Tuning an antibody Fv against archaeal SRP19

The target is SRP19, a subunit of the signal recognition particle, from a Thermoplasmata archaeon. The site combines two helices with neighbouring strands and loops.

Target sequence: MPDHLYVYPTYLERGASRQDGRRIPATLALENASHEEIEAAARRLGFTATDEPNKQYPRTAFDSAGRVKIQKPPSMPKTRVLRALAEEIRRGRGRSGKP

Starting Fv: VH: QVQLQESGPGLVKPSETLSLTCTVSGGSISDYPLSWIRQPPGKGLEWIGYIHSSRFTIYNPSLRSRVTISVDTSKNQFSLKLSSVTAADTAVYYCARADLYYRGSPSRRLIWGQGTMVTVSS VL: DIQMTQSPSSLSASVGDRVTITCQASQDISNYLNWYQQKPGKAPKLLIYDAKKLETGVPSRFSGSGSGTDFTFTISSLQPEDIATYYCQQGYYSDYTFGLGTKVDIK

This is the structural model for those sequences.
Amino acid sequence: MPDHLYVYPTYLERGASRQDGRRIPATLALENASHEEIEAAARRLGFTATDEPNKQYPRTAFDSAGRVKIQKPPSMPKTRVLRALAEEIRRGRGRSGKP
Amino acid sequence: QVQLQESGPGLVKPSETLSLTCTVSGGSISDYPLSWIRQPPGKGLEWIGYIHSSRFTIYNPSLRSRVTISVDTSKNQFSLKLSSVTAADTAVYYCARADLYYRGSPSRRLIWGQGTMVTVSS
Amino acid sequence: DIQMTQSPSSLSASVGDRVTITCQASQDISNYLNWYQQKPGKAPKLLIYDAKKLETGVPSRFSGSGSGTDFTFTISSLQPEDIATYYCQQGYYSDYTFGLGTKVDIK
């Protein structure tokens, strides 16, 4: 069965500890990832993605606005999707000159 | 205008590796999902898998153990390798590029190559 | 893995007839459903995208409807040049899936 994944900016945030909700290694994580960047990266990777800008991650309500719903194959691990998103956001930042 | 063209041997012996290349002209391959799709004679279309950003791949589960898709950005090409072929792998093979947005809509339609027939036979 | 059930597998109709083909997805795919026409020896050609939108240069006798899981493709008045096999394709999930096709012939 196809599956979905909600991705909050905190999952990819370098400044967040794992306890605060970061779900990838700090070395792969990004500074100030936004829900817009997550949506765009998911789409470039070939996923169907829906931006939900009014949703907040419960543990970091003030810093991590929004989330993205991503449709992923059920056989694909969630961590593989999260790592791919971080790498693709970094690639996009390199093209635009954004740090 | 983006154009895709398949190339490779039309005849492959059983148990060997089928190898095809797709050359893309009139557009970039770097930011698009790049697919291989096949069609056995008289049968329907079967998606094999895709590659994006040279490294991110998704393969059809039924073929995953035998499939490798790779990209050569310097030549604007991507390739298919299918190992351990049998007669069941005889098909027309198409390469395709998925558009992520088309006419302002988030569409996942495919731009197709012309197709190349590959026969698996002794 | 998502299944696309396309009906019928084949049909024969007269010039001028209305032809209807259906496609059912095993899960909700919103409007991410494309219809292709394939003539013998040729690659598939896009006719309808996003379930209902007509591709540039495609005659208005072709149309699509539906959303969610149930989709319909219609040729309002069949022409001799419409002899082909028609495929639906979902683009909602990354593992793209095609229907098995509908072969359309003229009586």
């Amino acid at each position: 069965m196809p599956d979905h994944l909600y991705v909050y900016p905190t999952y990819l945030e370098r400044g967040a500890s794992r306890q605060d909700g970061r779900r990838i290694p700090a070395t792969l994580a990004l500074e100030n990832a936004s829900h817009e960047e997550i949506e765009a990266a998911a789409r470039r990777l070939g996923f169907t993605a829906t931006d939900e800008p009014n949703k907040q991650y419960p543990r970091t309500a003030f810093d991590s606005a929004g989330r993205v719903k991503i449709q992923k194959p059920p056989s694909m691990p969630k961590t593989r999707v999260l790592r791919a998103l971080a790498e693709e956001i970094r690639r996009g930042r390199g093209r635009s000159g954004k740090p | 205008q983006v154009q895709l063209q398949e190339s490779g041997p039309g005849l492959v012996k059983p148990s060997e590796t089928l190898s095809l290349t797709c050359t893309v002209s009139g557009g970039s391959i770097s930011d698009y999902p790049l697919s291989w799709i096949r069609q056995p004679p008289g049968k329907g279309l079967e998606w094999i898998g895709y590659i994006h950003s040279s490294r991110f791949t998704i393969y059809n589960p039924s073929l995953r153990s035998r499939v490798t898709i790779s990209v050569d950005t310097s030549k604007n090409q991507f390739s298919l390798k299918l190992s351990s072929v049998t007669a069941a792998d005889t098909a027309v093979y198409y390469c395709a590029r998925a558009d992520l947005y088309y006419r302002g809509s988030p569409s996942r339609r495919l731009i197709w190559g012309q197709g190349t027939m590959v026969t698996v036979s002794s | 893995d998502i299944q696309m059930t396309q009906s019928p597998s084949s049909l024969s109709a007269s010039v001028g007839d209305r032809v209807t083909i259906t496609c059912q997805a095993s899960q909700d795919i919103s409007n991410y459903l494309n219809w292709y026409q394939q003539k013998p020896g040729k690659a598939p050609k896009l006719l309808i995208y996003d379930a209902k939108k007509l591709e540039t240069g495609v005659p208005s006798r072709f149309s699509g409807s539906g959303s969610g899981t149930d989709f319909t493709f219609t040729i309002s008045s069949l022409q001799p040049e419409d002899i082909a096999t028609y495929y639906c394709q979902q683009g909602y999930y990354s593992d793209y899936t095609f229907g098995l096709g509908t072969k359309v012939d003229i009586k």

All structures and binding effects here are computed predictions, not laboratory measurements. H: and L: mark the Fv's heavy and light chains, numbered sequentially, and unprefixed residues are the target's. The site covers R43 to A49, Q71 to M76 and the helix carrying R80, A84 and R91. The starting Fv is the first baseline.

H:D31E lengthens a CDR-H1 aspartate that forms salt bridges with R91 and R95, close to the like-charged E88. Judged against the baseline, its predicted hold is looser. No reliable pose emerges, but with the charge unchanged, side-chain reach may matter here.

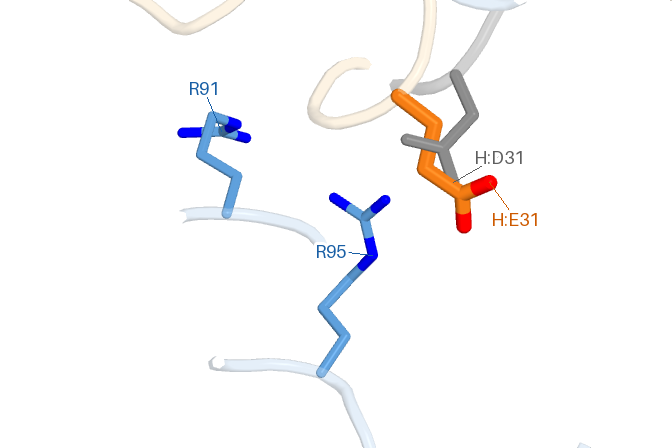
H:D31E beside target R91 and R95, with the old side chain gray, the new one orange and target residues blue. Each close-up shows one of several predicted models, with close polar atoms joined by dashes; the text follows the consensus of the predictions, so the two can differ.

L:Y32M replaces a CDR-L1 tyrosine resting against T48. Introduce it and you get a predicted decline in binding. The pose is uncertain, though flexible methionine may be a poor substitute for a flat ring.

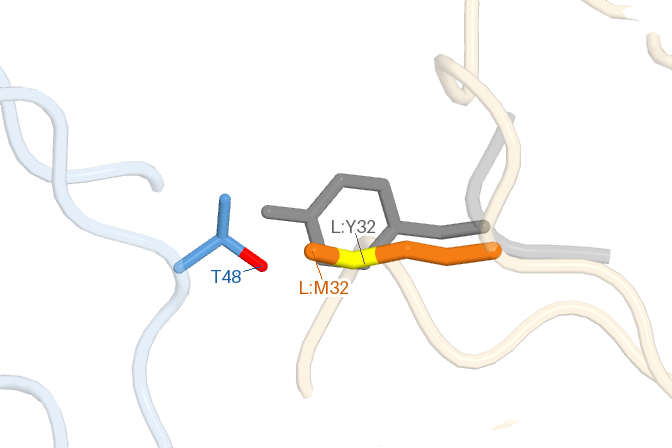
L:Y32M with target T48.

H:I58S changes a CDR-H2 isoleucine nestled against F47, P73 and M76. What follows for modelled binding is a large impairment, with no dependable pose. A small polar serine presumably leaves this greasy patch poorly covered.

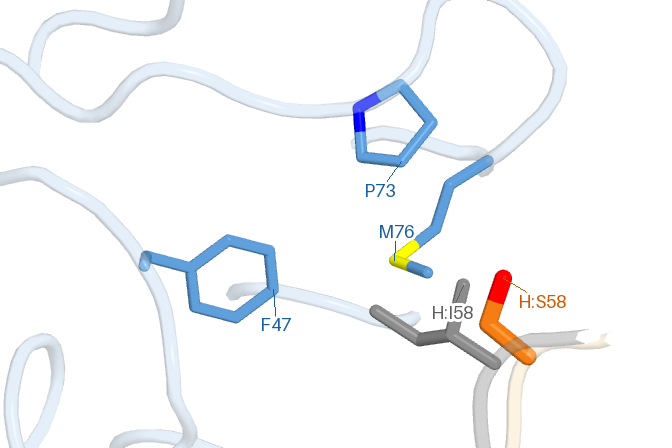
H:I58S overlaid on the baseline pose, with target F47, P73 and M76.

H:R108P swaps out a CDR-H3 arginine that hydrogen bonds to T48 and the G46 backbone. This mutant is predicted to be looser than the baseline. Its placement is unclear, but proline cannot donate those bonds and also constrains the loop.

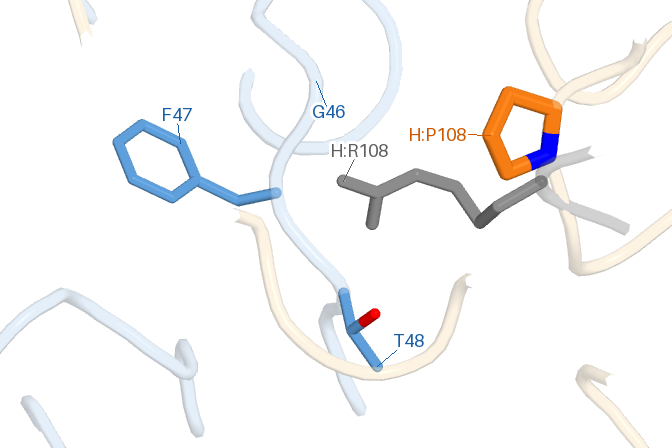
H:R108P with target G46, F47 and T48.

L:S94E alters a CDR-L3 serine that hydrogen bonds to the G46 backbone and lies against F47 and P73. It is a major setback for predicted binding. No trustworthy pose results, and my guess is that a long, charged side chain cannot fit this snug, largely nonpolar spot.

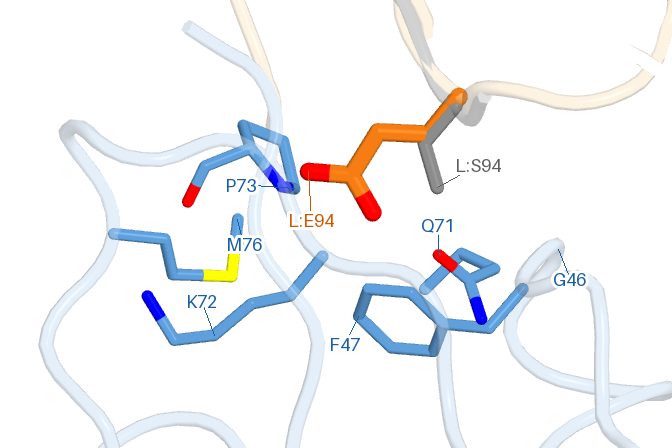
L:S94E overlaid on the baseline pose, with target G46, F47, Q71, K72, P73 and M76.

H:F56Y adds a hydroxyl to the CDR-H2 ring that sits among L45, F47, M76 and A84. The computed binding verdict is much worse, and the pose is unresolved. The hydroxyl probably crowds this hydrophobic pocket or is buried without a partner.

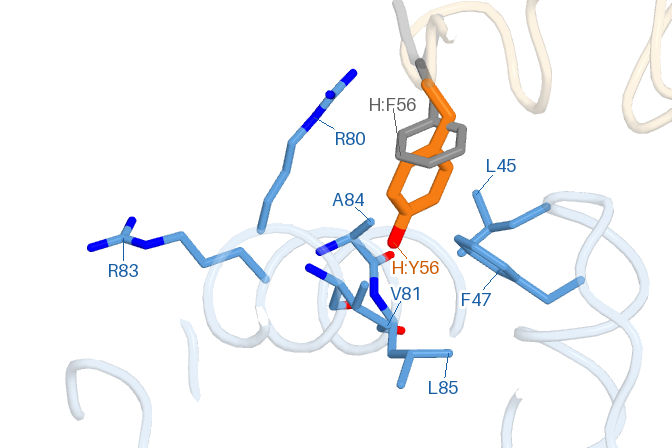
H:F56Y overlaid on the baseline pose, with target L45, F47, R80, V81, R83, A84 and L85.

H:D31Y+L:Y92Q changes the salt-bridging aspartate and a CDR-L3 tyrosine that contacts T48 and Q71, its backbone hydrogen bonding to T48. The predicted hold is far looser than the baseline's, with no credible pose. Losing the charge, the ring or both could be responsible.

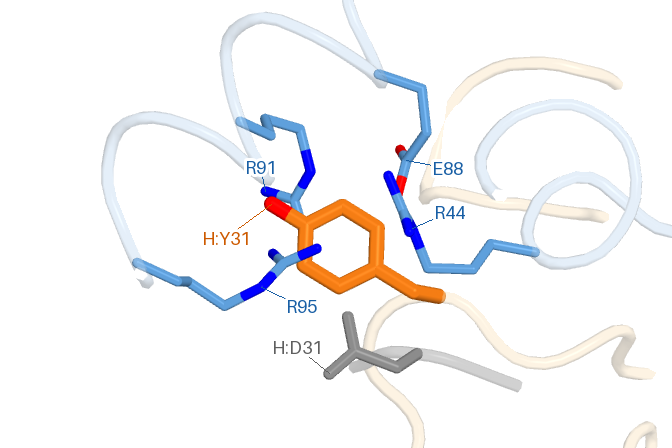
H:D31Y overlaid on the baseline pose, with target R44, E88, R91 and R95.

L:Y32E+L:Y92A replaces both tyrosines that lean on T48. Make these changes and predicted binding falls steeply. The pose is again doubtful. Stripping aromatic cover from the strand is a plausible cause, but the two mutations cannot be separated.

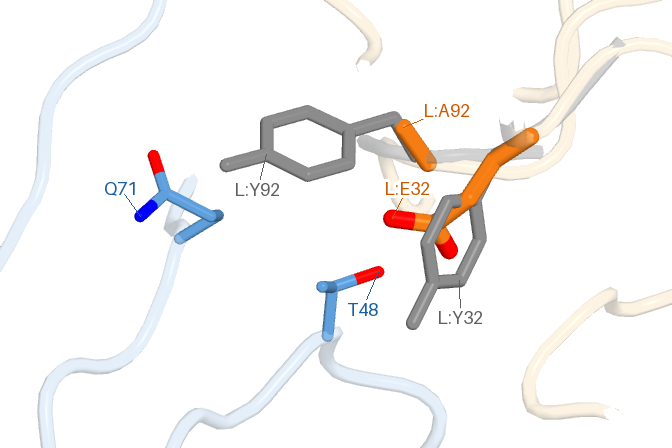
L:Y32E+L:Y92A overlaid on the baseline pose, with target T48 and Q71.

L:S94G removes the serine side chain beside G46, F47 and P73. What follows is a predicted enhancement, so this mutant becomes the baseline. Glycine only grazes G46 and F47, but elsewhere H:S53 gains a hydrogen bond to R91, H:S54 meets R91 and H:F56 reaches R80. Less bulk may let the Fv settle better, which would also fit the glutamate result.

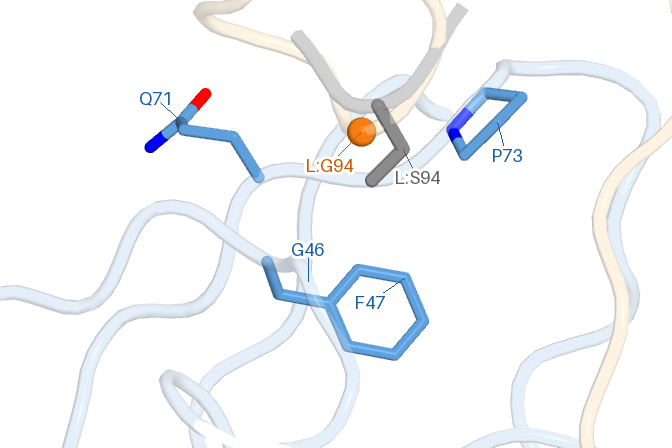
L:S94G with target G46, F47, Q71 and P73.

H:R108W replaces the arginine, which in this baseline bonds to the G46 backbone. The prediction flags it as looser. Tryptophan merely lies against G46, and H:Y101 loses its packing with R43. Taken with proline, this suggests the position needs a well-placed hydrogen bond donor more than bulk.

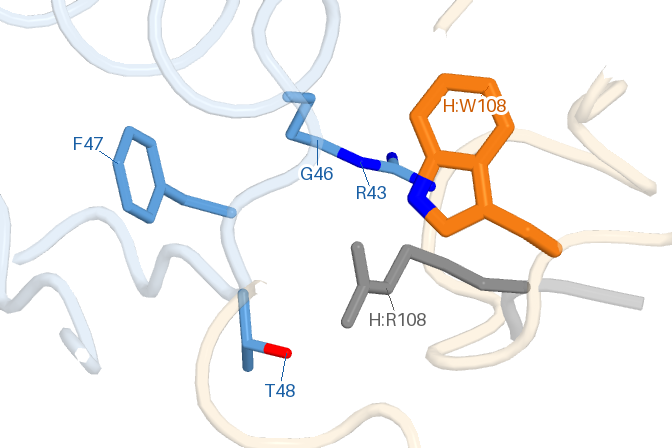
H:R108W with target R43, G46, F47 and T48.

H:I58V trims the isoleucine, now touching F47 and M76. It is a neutral change for predicted binding and is not kept. Valine retains M76 but loses F47, and the bond from L:Q27 to D3 disappears. Unlike serine, it apparently supplies enough hydrophobic surface.

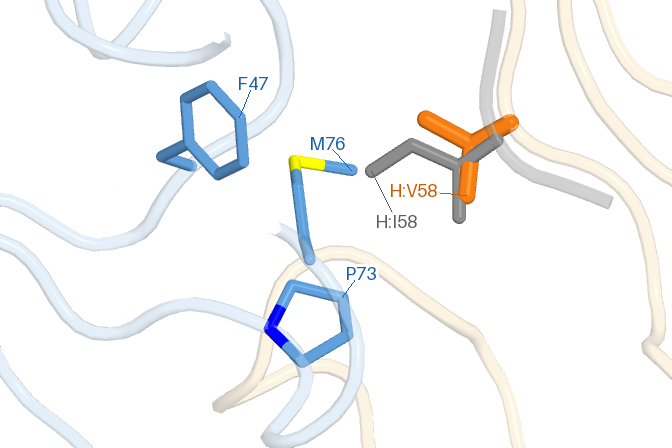
H:I58V with target F47, P73 and M76.

H:P33L+L:E55Q changes a CDR-H1 proline next to G46 and a CDR-L2 glutamate with no consistent target contact. The modelled verdict is greatly improved binding, and both are carried forward. Leucine still meets G46, and glutamine makes no lasting contact. H:T57 gains a hydrogen bond to R80 and L:D95 reaches P73, while H:Y50 stops packing against L45 and H:F56 leaves R80. These shifts do not clearly explain the gain, and neither mutation can take sole credit.

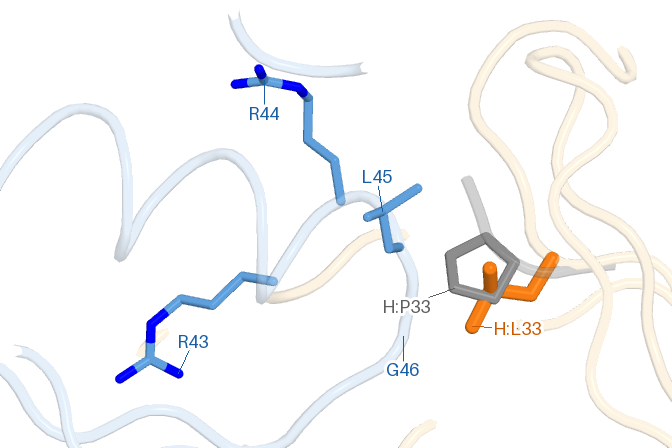
H:P33L with target R43, R44, L45 and G46.

H:L33T puts a smaller, polar residue in place of that leucine against G46. Its predicted hold is firmer, making it the new baseline. Threonine only brushes L45 and G46, but H:H52 now packs against R44, H:R108 bonds to T48 and L:D1 meets P74. H:F56 loses M76, and H:T57 loses its recently gained bond to R80. The benefit looks indirect, perhaps through better seating of the nearby loops.

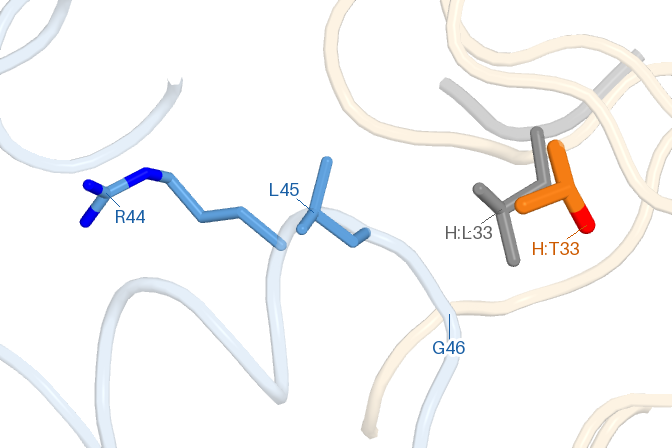
H:L33T with target R44, L45 and G46.

H:T33A shrinks the threonine that skims L45 and G46. Introduce it and predicted binding drops sharply. Alanine has no persistent target contact. H:F56 regains M76 and L:Y32 meets T48, but in CDR-H3, H:Y101 loses a bond to the A49 backbone and H:P106 leaves T48. Position 33 may need more than a methyl group to support that loop.

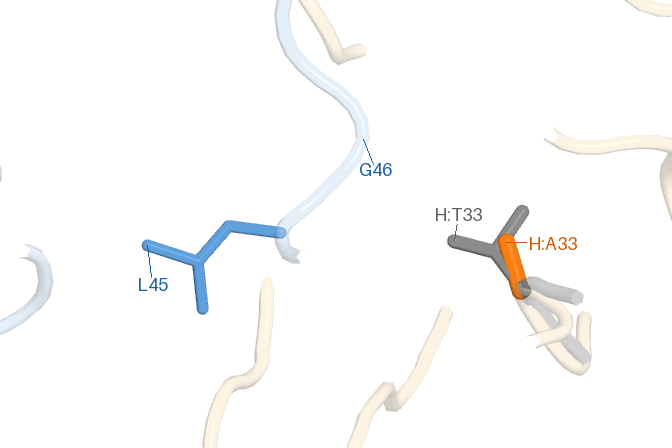
H:T33A with target L45 and G46.

H:I58L moves the branch point of the side chain touching F47 and M76. The expected consequence is impaired binding. Leucine keeps M76 but trades F47 for P73. Since valine also loses F47 without penalty, the likelier issue is shape, with β-branched hydrophobes fitting best.

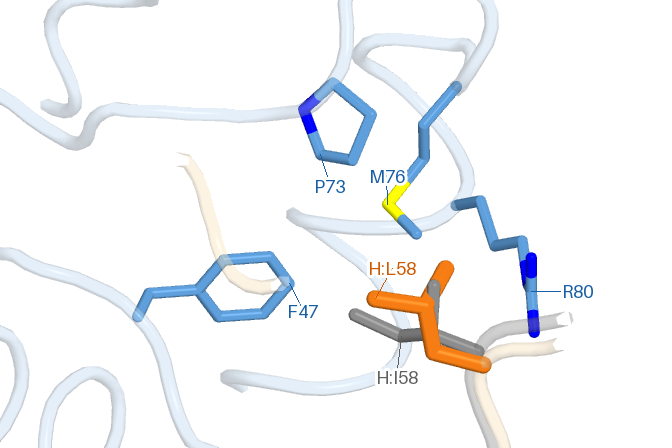
H:I58L with target F47, P73, M76 and R80.

H:P106L+L:G94S replaces the CDR-H3 proline on T48 and restores serine where glycine grazes G46. This mutant is predicted to be far looser than the baseline. Serine recovers its bond to the G46 backbone, but leucine contacts R43 instead of T48 and the pose shifts. H:H52 moves from R44 to L45, H:Y101 loses its A49 bond and L:D1 leaves P74. The earlier serine-to-glycine result suggests serine contributes, while the proline's share is unknown.

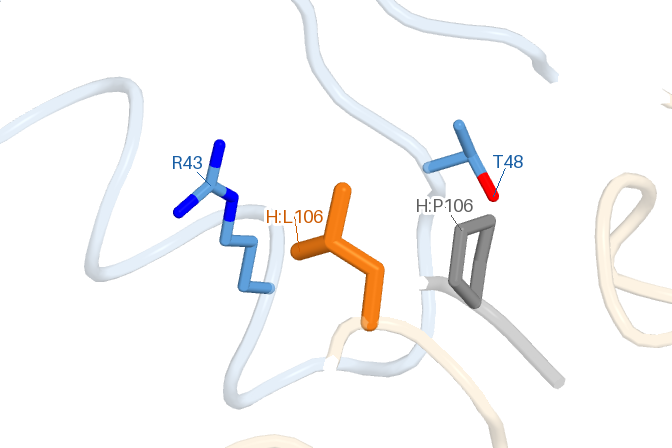
H:P106L with target R43 and T48.

The best design overall is H:P33T+L:E55Q+L:S94G, predicted to bind far better than the start, with a confidently modelled interface.

Final Fv: VH: QVQLQESGPGLVKPSETLSLTCTVSGGSISDYTLSWIRQPPGKGLEWIGYIHSSRFTIYNPSLRSRVTISVDTSKNQFSLKLSSVTAADTAVYYCARADLYYRGSPSRRLIWGQGTMVTVSS VL: DIQMTQSPSSLSASVGDRVTITCQASQDISNYLNWYQQKPGKAPKLLIYDAKKLQTGVPSRFSGSGSGTDFTFTISSLQPEDIATYYCQQGYYGDYTFGLGTKVDIK

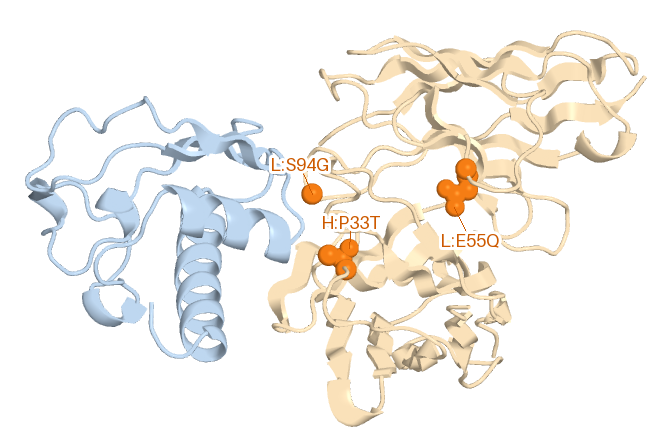
The final complex, with the target pale blue, the Fv pale orange and side chains that differ from the start as orange spheres.

For this target, the predictions favor hydrophobic cover over L45, F47, M76 and A84, supplied by phenylalanine at H:56 and isoleucine or valine at H:58. They also favor hydrogen bonds to the exposed backbone from R44 to A49, made by H:Y50, H:H52, H:Y101 and H:R108. Of those, only the arginine is tested, and it beats both replacements. Around T48 and Q71, they support keeping L:Y32 and, more tentatively, L:Y92 and H:P106, which are only changed in pairs.

Glycine is preferred at L:94 and threonine at H:33, although both hardly touch the target. Aspartate beats glutamate at H:31, even though its salt bridges are not among the final contacts. L:Q55 is retained without separate evidence. The predictions argue against a hydroxyl on the H:56 ring, serine or leucine at H:58, glutamate at L:94 and alanine at H:33.